The target was a glyoxalase from Actinomycetes.

Target sequence: MIFARDPETSCRWYTEHVLRLESTALQVDSGFWFVEVDGVEIGFHPADDERNPFGASVVAYFATGNLSTHREELLAAGARHHRGPLVIDGGRSICQLVDPFGGIFGLDGPP

Its binding site comprised several strands and adjoining loops, with a mixture of nonpolar and charged side chains. The starting design, a 93-residue minibinder, paired its seventh strand with the target's backbone from S57 to Y61.

Starting binder sequence: GRFRFDDPDALHRAVAVAQDDGRPVAALVAREDGTVSVLRNGREVERRAPDSFQRFLREPGVSVSAVVDDGRALVLARRGNLALSATFDLRAQ

Folding the sequences together gives this model.
């Protein structure tokens, strides 16, 4: 679940840049914006400021086949650096970025 | 290393011993009920259960690891192509 002040705009940005799907993958049902990837639903919920990105304790990560390249492309698409890259087990790394709407998310995969 | 923490109402998954300059200073225990305990000197000093992280930790097939960055521990839970982390400040108190 991703929290955003404008769930539609956030859903479009993630679909295009993080998930790299066509705009036809966006879905809305009764005002709820979402996209489905491999049987997993990613929903976008309106947020208030109690989920402050700079103090947020929970971060969601998206799998990527090339973390370094994908991170650079996200920075060019309006994301900002937050944390990492950090090496974890199995030849994988993670990083955290701030989306253009102030939300923190991560990438998880080979560097 | 694994810390023992007796809780008759829960099962747990051990995650990591946090280190400061190579010296262990705290342990993090991810529990089967989806909470994470911070242990210092063998005693629980904090237990947190952010709703989304708790629910994710309780799902079958979740693997758990930890990484320390700048005095903070990130407890990472992964299931397939999805992962969540929760951050714990180990420099506090």
């Amino acid at each position: 679940m991703i929290f955003a002040r404008d769930p539609e705009t956030s859903c479009r940005w993630y679909t295009e840049h993080v998930l790299r799907l066509e705009s036809t993958a966006l879905q809305v049902d009764s005002g709820f914006w979402f996209v489905e990837v491999d049987g997993v639903e990613i929903g976008f919920h309106p947020a208030d400021d109690e989920r402050n990105p700079f103090g947020a304790s929970v971060v969601a990560y998206f799998a990527t086949g090339n973390l370094s390249t994908h991170r650079e492309e996200l920075l060019a698409a309006g994301a900002r650096h937050h944390r990492g890259p950090l090496v974890i087990d199995g030849g994988r790394s993670i990083c955290q970025l701030v989306d253009p709407f102030g939300g923190i998310f991560g990438l998880d995969g080979p560097p | 290393g694994r810390f023992r923490f007796d809780d008759p109402d829960a099962l747990h998954r051990a995650v990591a011993v946090a280190q400061d300059d190579g010296r262990p200073v705290a342990a993090l225990v991810a529990r089967e009920d989806g909470t994470v305990s911070v242990l210092r000197n063998g005693r629980e000093v904090e237990r947190r259960a952010p709703d989304s992280f708790q629910r994710f930790l309780r799902e079958p097939g979740v693997s758990v690891s930890a990484v320390v960055d700048d005095g903070r521990a990130l407890v990472l839970a992964r299931r397939g192509n999805l992962a969540l982390s929760a951050t714990f400040d180990l420099r506090a108190q």

All structures and binding effects described here were computed rather than measured. Each variant was built on the running best, and every replacement was in the binder.

## Variant 1: S85W

Binder S85, in the seventh strand, shared a backbone hydrogen bond with target V59, and both hydrogen-bonded to and rested against target Y61. With S85W, predicted binding deteriorated sharply versus the running best. No reliable pose emerged, perhaps because tryptophan was too bulky for the paired strands.

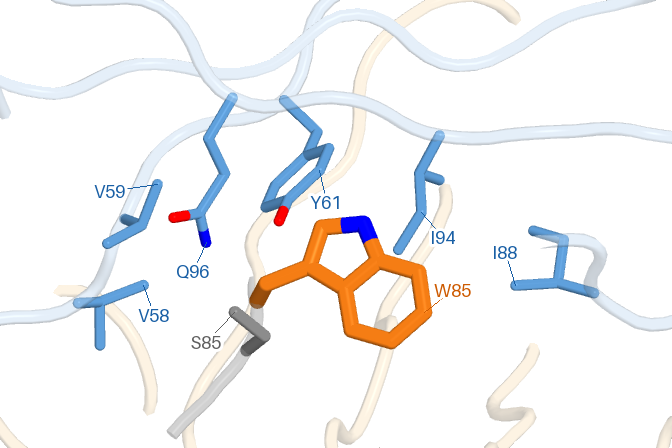
S85W near target V59, Y61 and I94, with the old side chain gray, the new one orange and target residues blue. Dashes in these pictures mark polar contacts in a single prediction; only those that persist from model to model count as bonds in the text.

## Variant 2: S85Y+T87N

This variant replaced the same serine along with T87, whose backbone bonded to that of target S57. The pair greatly weakened the modelled interaction. The binder again could not be placed with confidence, which fitted crowding at position 85, although T87N may have contributed.

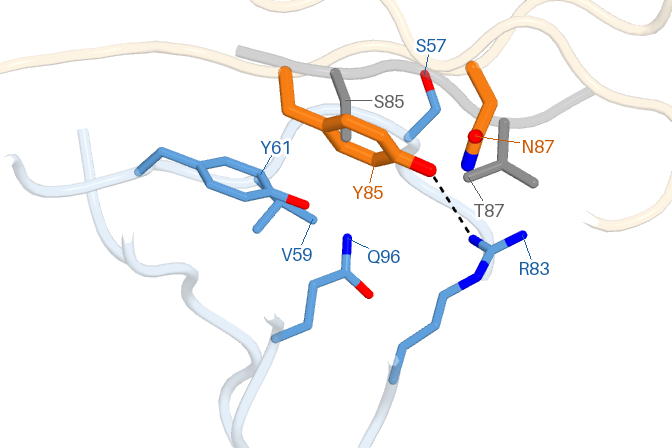
S85Y+T87N, with target S57, V59 and Y61.

## Variant 3: P50A

Binder P50 lay in a loop against target V58. P50A was predicted to make the design bind worse. Alanine only grazed target F54 and V58, suggesting that the proline ring supplied useful packing or loop shape.

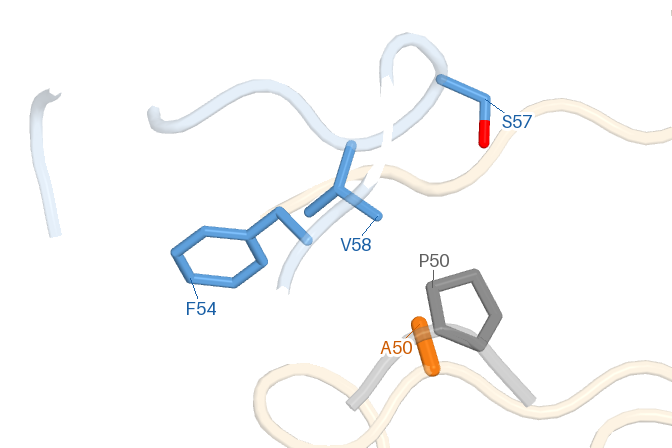
P50A beside target F54, S57 and V58.

## Variant 4: A86V

In the seventh strand, A86 lightly brushed target S57 and V58. Computed binding was essentially unaltered by A86V. Valine settled against V58, apparently adding too little to matter, and the starting design remained the running best.

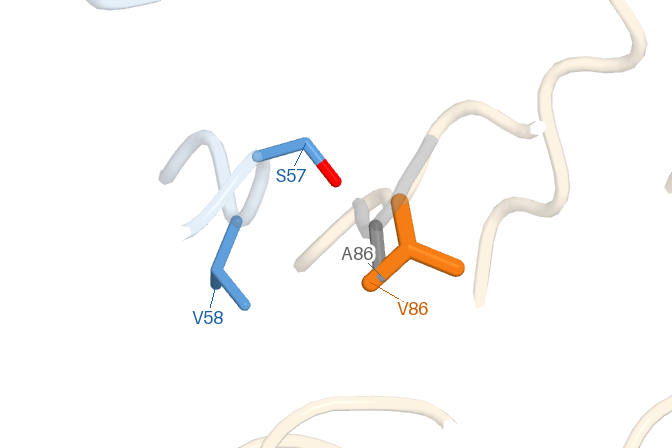
A86V beside target S57 and V58.

## Variant 5: R48L+S52V

Binder R48, in the fourth strand, had no lasting target contact, while S52, in the first helix, skimmed target V58. Predicted binding went down with R48L+S52V. L48 found no partner, but V52 met target F54, and binder N81 gained hydrogen bonds to target D38 and A63. These gains did not explain the decline.

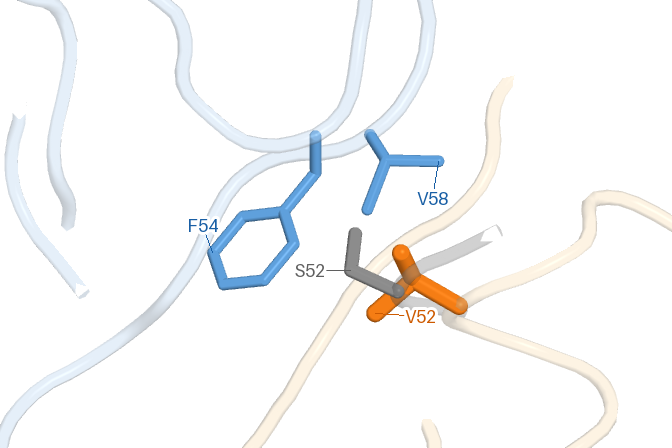
S52V with target F54 and V58.

## Variant 6: L82V

L82, in the binder's seventh strand, made only glancing contact with target Y61. For L82V, expected affinity stayed about level. Valine had no steady partner and binder N81 stopped leaning on target A63, seemingly at little cost. The replacement was not kept.

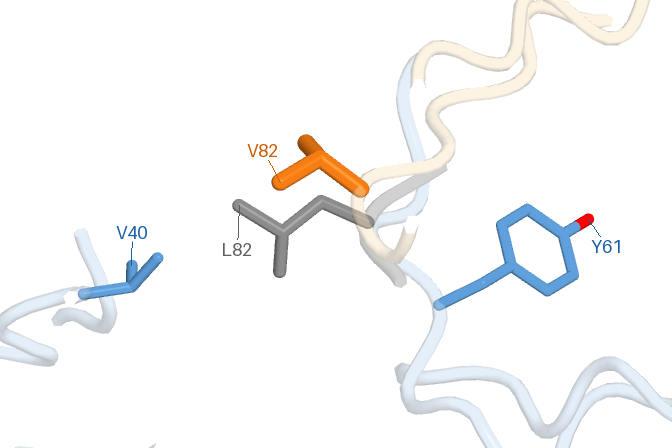
L82V with target V40 and Y61.

## Variant 7: E59R+R72E

Binder loop residue E59 had no regular target contact, and R72, in the sixth strand, sat near the similarly positive target R83. With E59R+R72E, predicted binding improved, and both were carried forward. E72 formed a salt bridge with R83, R59 had no steady partner, and binder N81 gained hydrogen bonds to target D38 and A63. Turning repulsion into attraction was a likely reason, though neither replacement was tested alone.

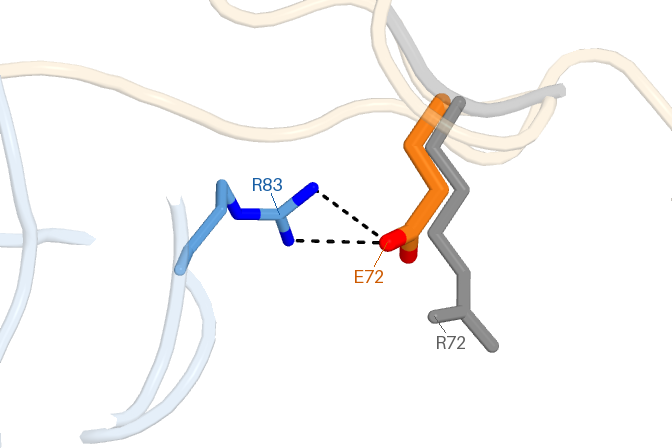
R72E beside target R83.

## Variant 8: F53W+R78K

Binder F53, in the first helix, grazed target V58. R78, in the sixth strand, formed a salt bridge with target D108 near the positive target R92. F53W+R78K weakened the modelled interaction. Both new residues retained the old contacts, leaving the cause unclear.

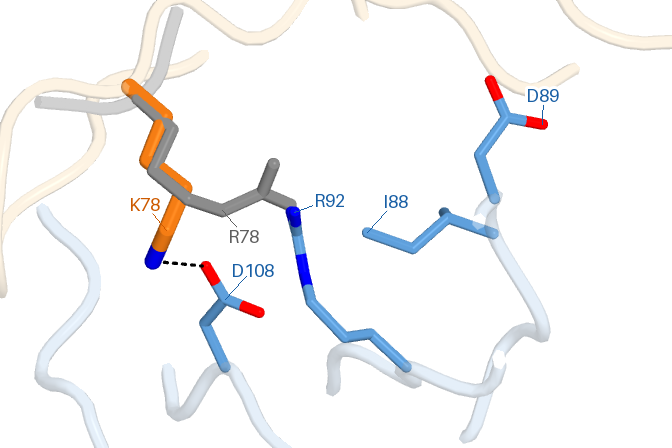
R78K among target D89, R92 and D108.

## Variant 9: N81R+T87D

Binder loop residue N81 hydrogen-bonded to target D38 and held target A63 through backbone bonding and packing, while T87 paired with target S57. N81R+T87D was predicted to make the design bind far worse. No trustworthy pose resulted. Charged side chains may have disturbed either end of the strand pairing.

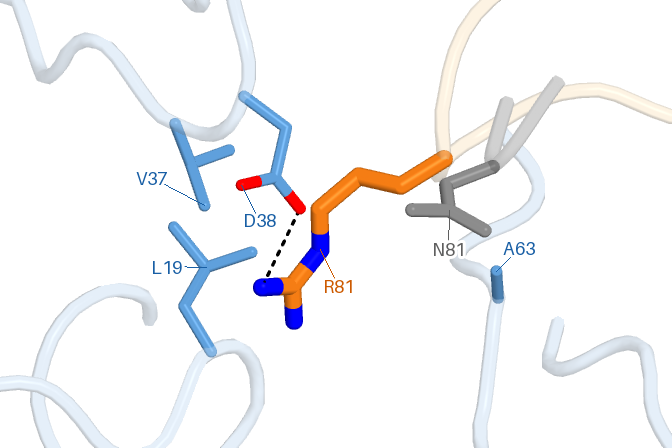
N81R with target V37, D38 and A63.

## Variant 10: L76R+T87N

L76, in the binder's sixth strand, rested on target Y61, and T87 bonded to the backbone of target S57. The computed result for L76R+T87N was weaker binding. R76 touched target Y61 and I94 and formed a salt bridge with D108, but N87 lost the backbone bond and only brushed target R83. Binder V67 also left target I88, so the losses may have outweighed the new charge pair.

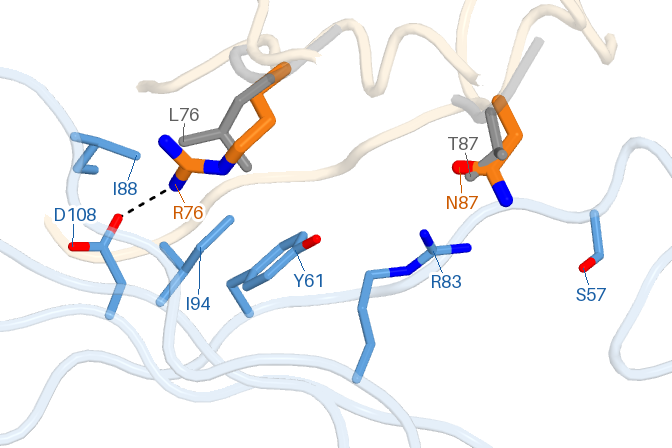
L76R+T87N with target S57, Y61, I94 and D108.

## Variant 11: A86V

A86V was tried again, now alongside R59 and E72, in a design where A86 just reached target S57. Predicted binding went up, and valine was kept. It only skimmed target S57 and V58, and binder T87 lost its backbone bond to S57, so the contacts did not explain the gain. Valine generally suits strands, but its benefit here apparently depended on the surrounding sequence.

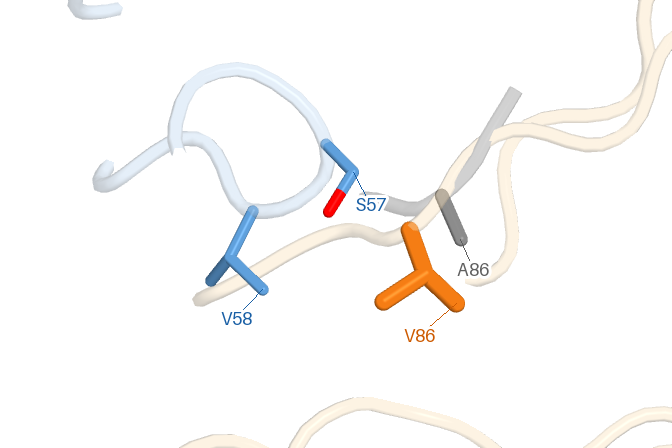
A86V with target S57 and V58.

## Variant 12: R59M+R78Y

Binder R59 now hydrogen-bonded to the backbone of target D38, while R78 lay against target R92 and formed a salt bridge with D108. For R59M+R78Y, expected affinity stayed roughly level, and neither was kept. M59 lost contact, whereas Y78 lay against target I88, R92 and D108. Added packing and relief of repulsion may have offset the lost polar bonds.

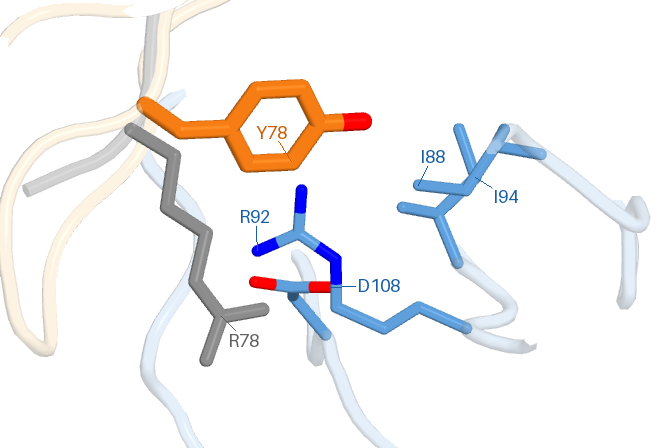
R78Y among target I88, R92 and D108.

## Variant 13: G80R

Binder loop residue G80 made faint contact with target D38. With G80R, predicted binding held steady, and glycine stayed. Arginine leaned on D38 without forming a salt bridge, which may explain why the opposite charge brought no clear benefit.

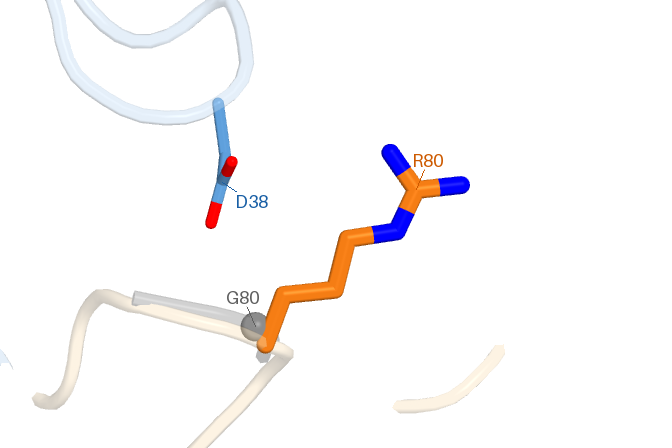
G80R beside target D38.

## Variant 14: P50F

Binder P50 still rested on target V58. P50F weakened the modelled interaction. Phenylalanine reached target A56 as well as V58, and binder L82 gained contact with target F62. Since smaller and larger replacements both fared worse, proline's constraint on the loop probably mattered more than extra contact.

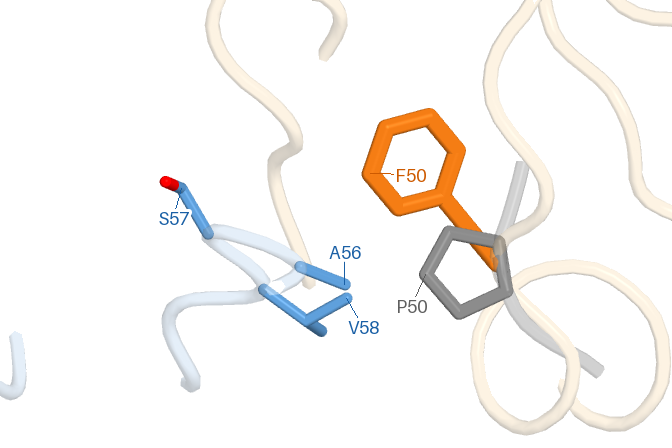
P50F with target A56, S57 and V58.

## Variant 15: D33A+R48P

Neither D33, in a binder loop, nor R48, in the fourth strand, touched the target consistently. D33A+R48P was predicted to make the design bind better, and both were carried forward. P48 nestled against target P53, while A33 had no steady contact. The new packing was a plausible cause, but an indirect effect of D33A could not be excluded.

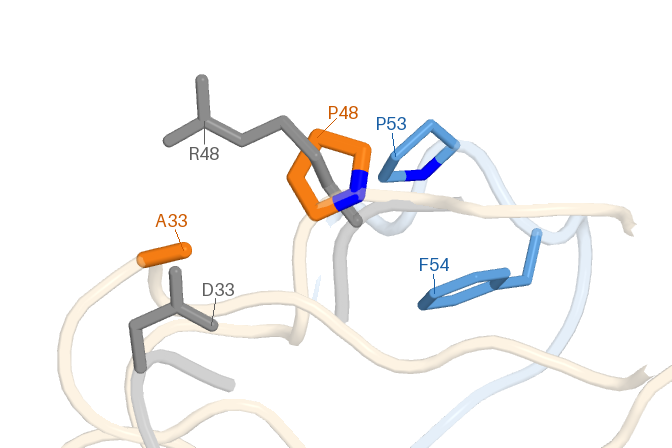
D33A+R48P with target P53 and F54.

## Variant 16: F53S+R59K

Binder F53 grazed target V58, while R59 bonded to the backbone of target D38 and lay against V40. Computed binding was much weaker for F53S+R59K. Neither new residue held a target contact. Binder F56 and L82 lost their packing against target V40 and V37, respectively, and binder N81 lost its backbone bond to D38, although T87 regained its bond to target S57. Loosening around the target's D38 loop probably contributed.

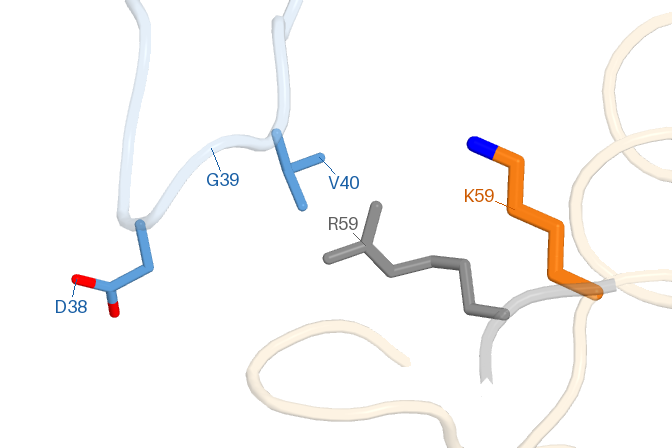
R59K beside target D38, G39 and V40.

## Variant 17: L74S+S85L

L74, in the binder's sixth strand, pressed against target R83, and S85 engaged target V59 and Y61. Predicted binding went far down with L74S+S85L. S74 lost contact, while L85 retained the backbone pairing and packing but lacked the hydrogen bond to Y61. Elsewhere, binder R59, V67 and D69 lost contacts as R79 and L82 gained others. Removing either the serine hydroxyl or the leucine against R83 could have been costly.

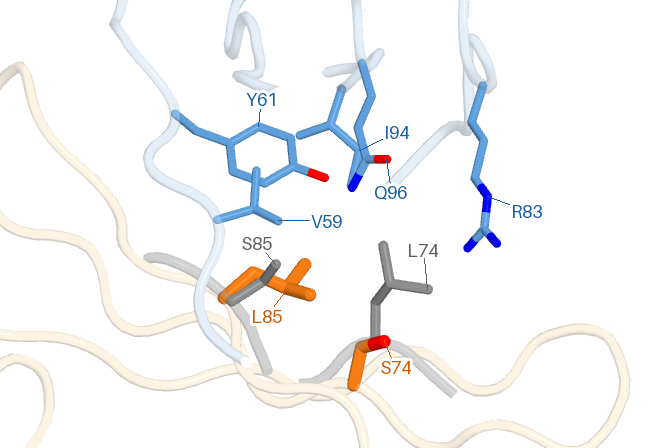
L74S+S85L with target V59, Y61 and R83.

## Variant 18: R59K+L84Q

Binder R59 engaged target D38 and V40, and L84, in the seventh strand, covered target V58 and A60. For R59K+L84Q, expected affinity fell. K59 had no steady partner, and polar Q84 kept only V58. Binder F56, N81 and L82 lost the same contacts as with F53S+R59K, hinting that arginine supported this patch, although R59K was never isolated.

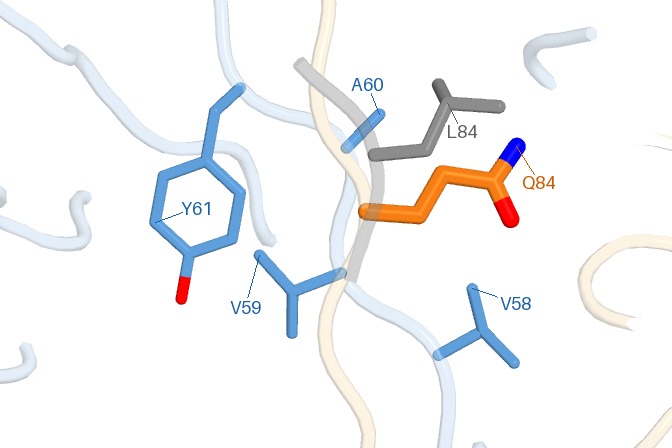
L84Q with target V58, V59, A60 and Y61.

## Variant 19: R13G

R13, in the binder's first strand, had no persistent target contact. With R13G, predicted binding deteriorated. Glycine made no contact either, yet binder F56 and R59 lost their packing against target V40, and binder L76 left target I94. A flexible glycine may have loosened the fold supporting the interface.

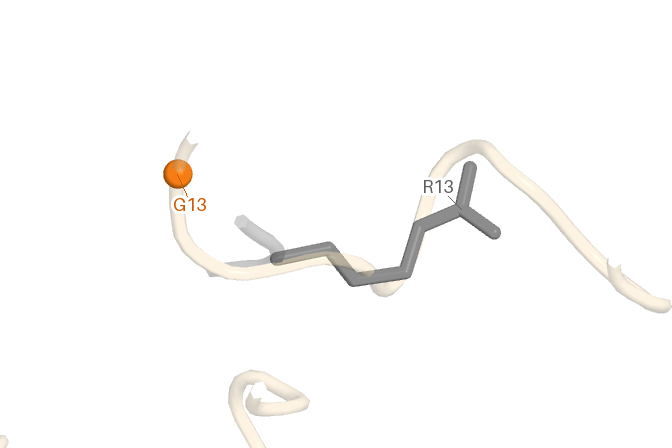
R13G, with the old binder laid onto the new pose and no target residue close enough to draw.

## The final design

The overall best was variant 15, carrying D33A+R48P+E59R+R72E+A86V. It was predicted to bind far better than the start, with a confidently modelled interface.

Final binder sequence: GRFRFDDPDALHRAVAVAQDDGRPVAALVAREAGTVSVLRNGREVERPAPDSFQRFLRRPGVSVSAVVDDGEALVLARRGNLALSVTFDLRAQ

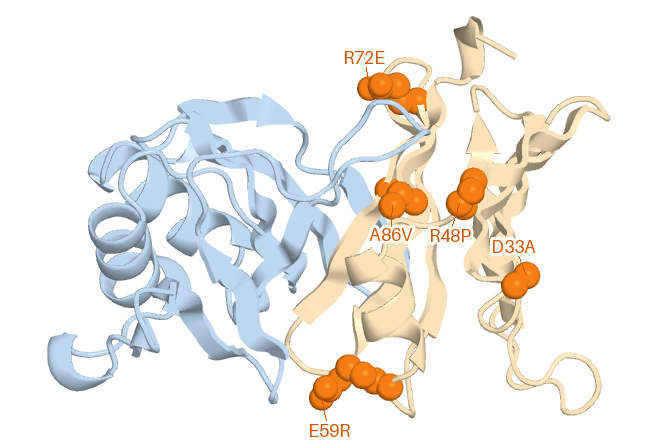
The whole final complex, with the target pale blue, the binder pale orange and side chains that differ from the start as orange spheres.

The predictions favored a binder strand paired with the target's backbone, with binder N81, A83 and S85 facing target A63, Y61 and V59. Position 85 appeared to need a small hydrogen-bonding side chain. Nonpolar packing flanked this pairing: binder L82 against target V37, V40 and I42, L84 against V58 and A60, L76 against Y61 and I94, and V67 against L86 and I88.

Around this core, the favored design met target R83 with acidic D69 and E72 and nonpolar L74. Binder R59 and N81 hydrogen-bonded to target D38, while prolines at binder positions 48 and 50 fitted the target loop around P53 and F54. Valine at binder position 86 helped in only one of the backgrounds tried.

The predictions argued against bulk at binder position 85, alanine or phenylalanine at 50, and glycine at 13. Variants carrying R59K or replacing F53 or T87 also fared worse, though always with a second replacement. Extra contacts alone did not ensure better predicted binding, and the most promising course was to preserve the strand pairing and loop shapes while matching the target's charges.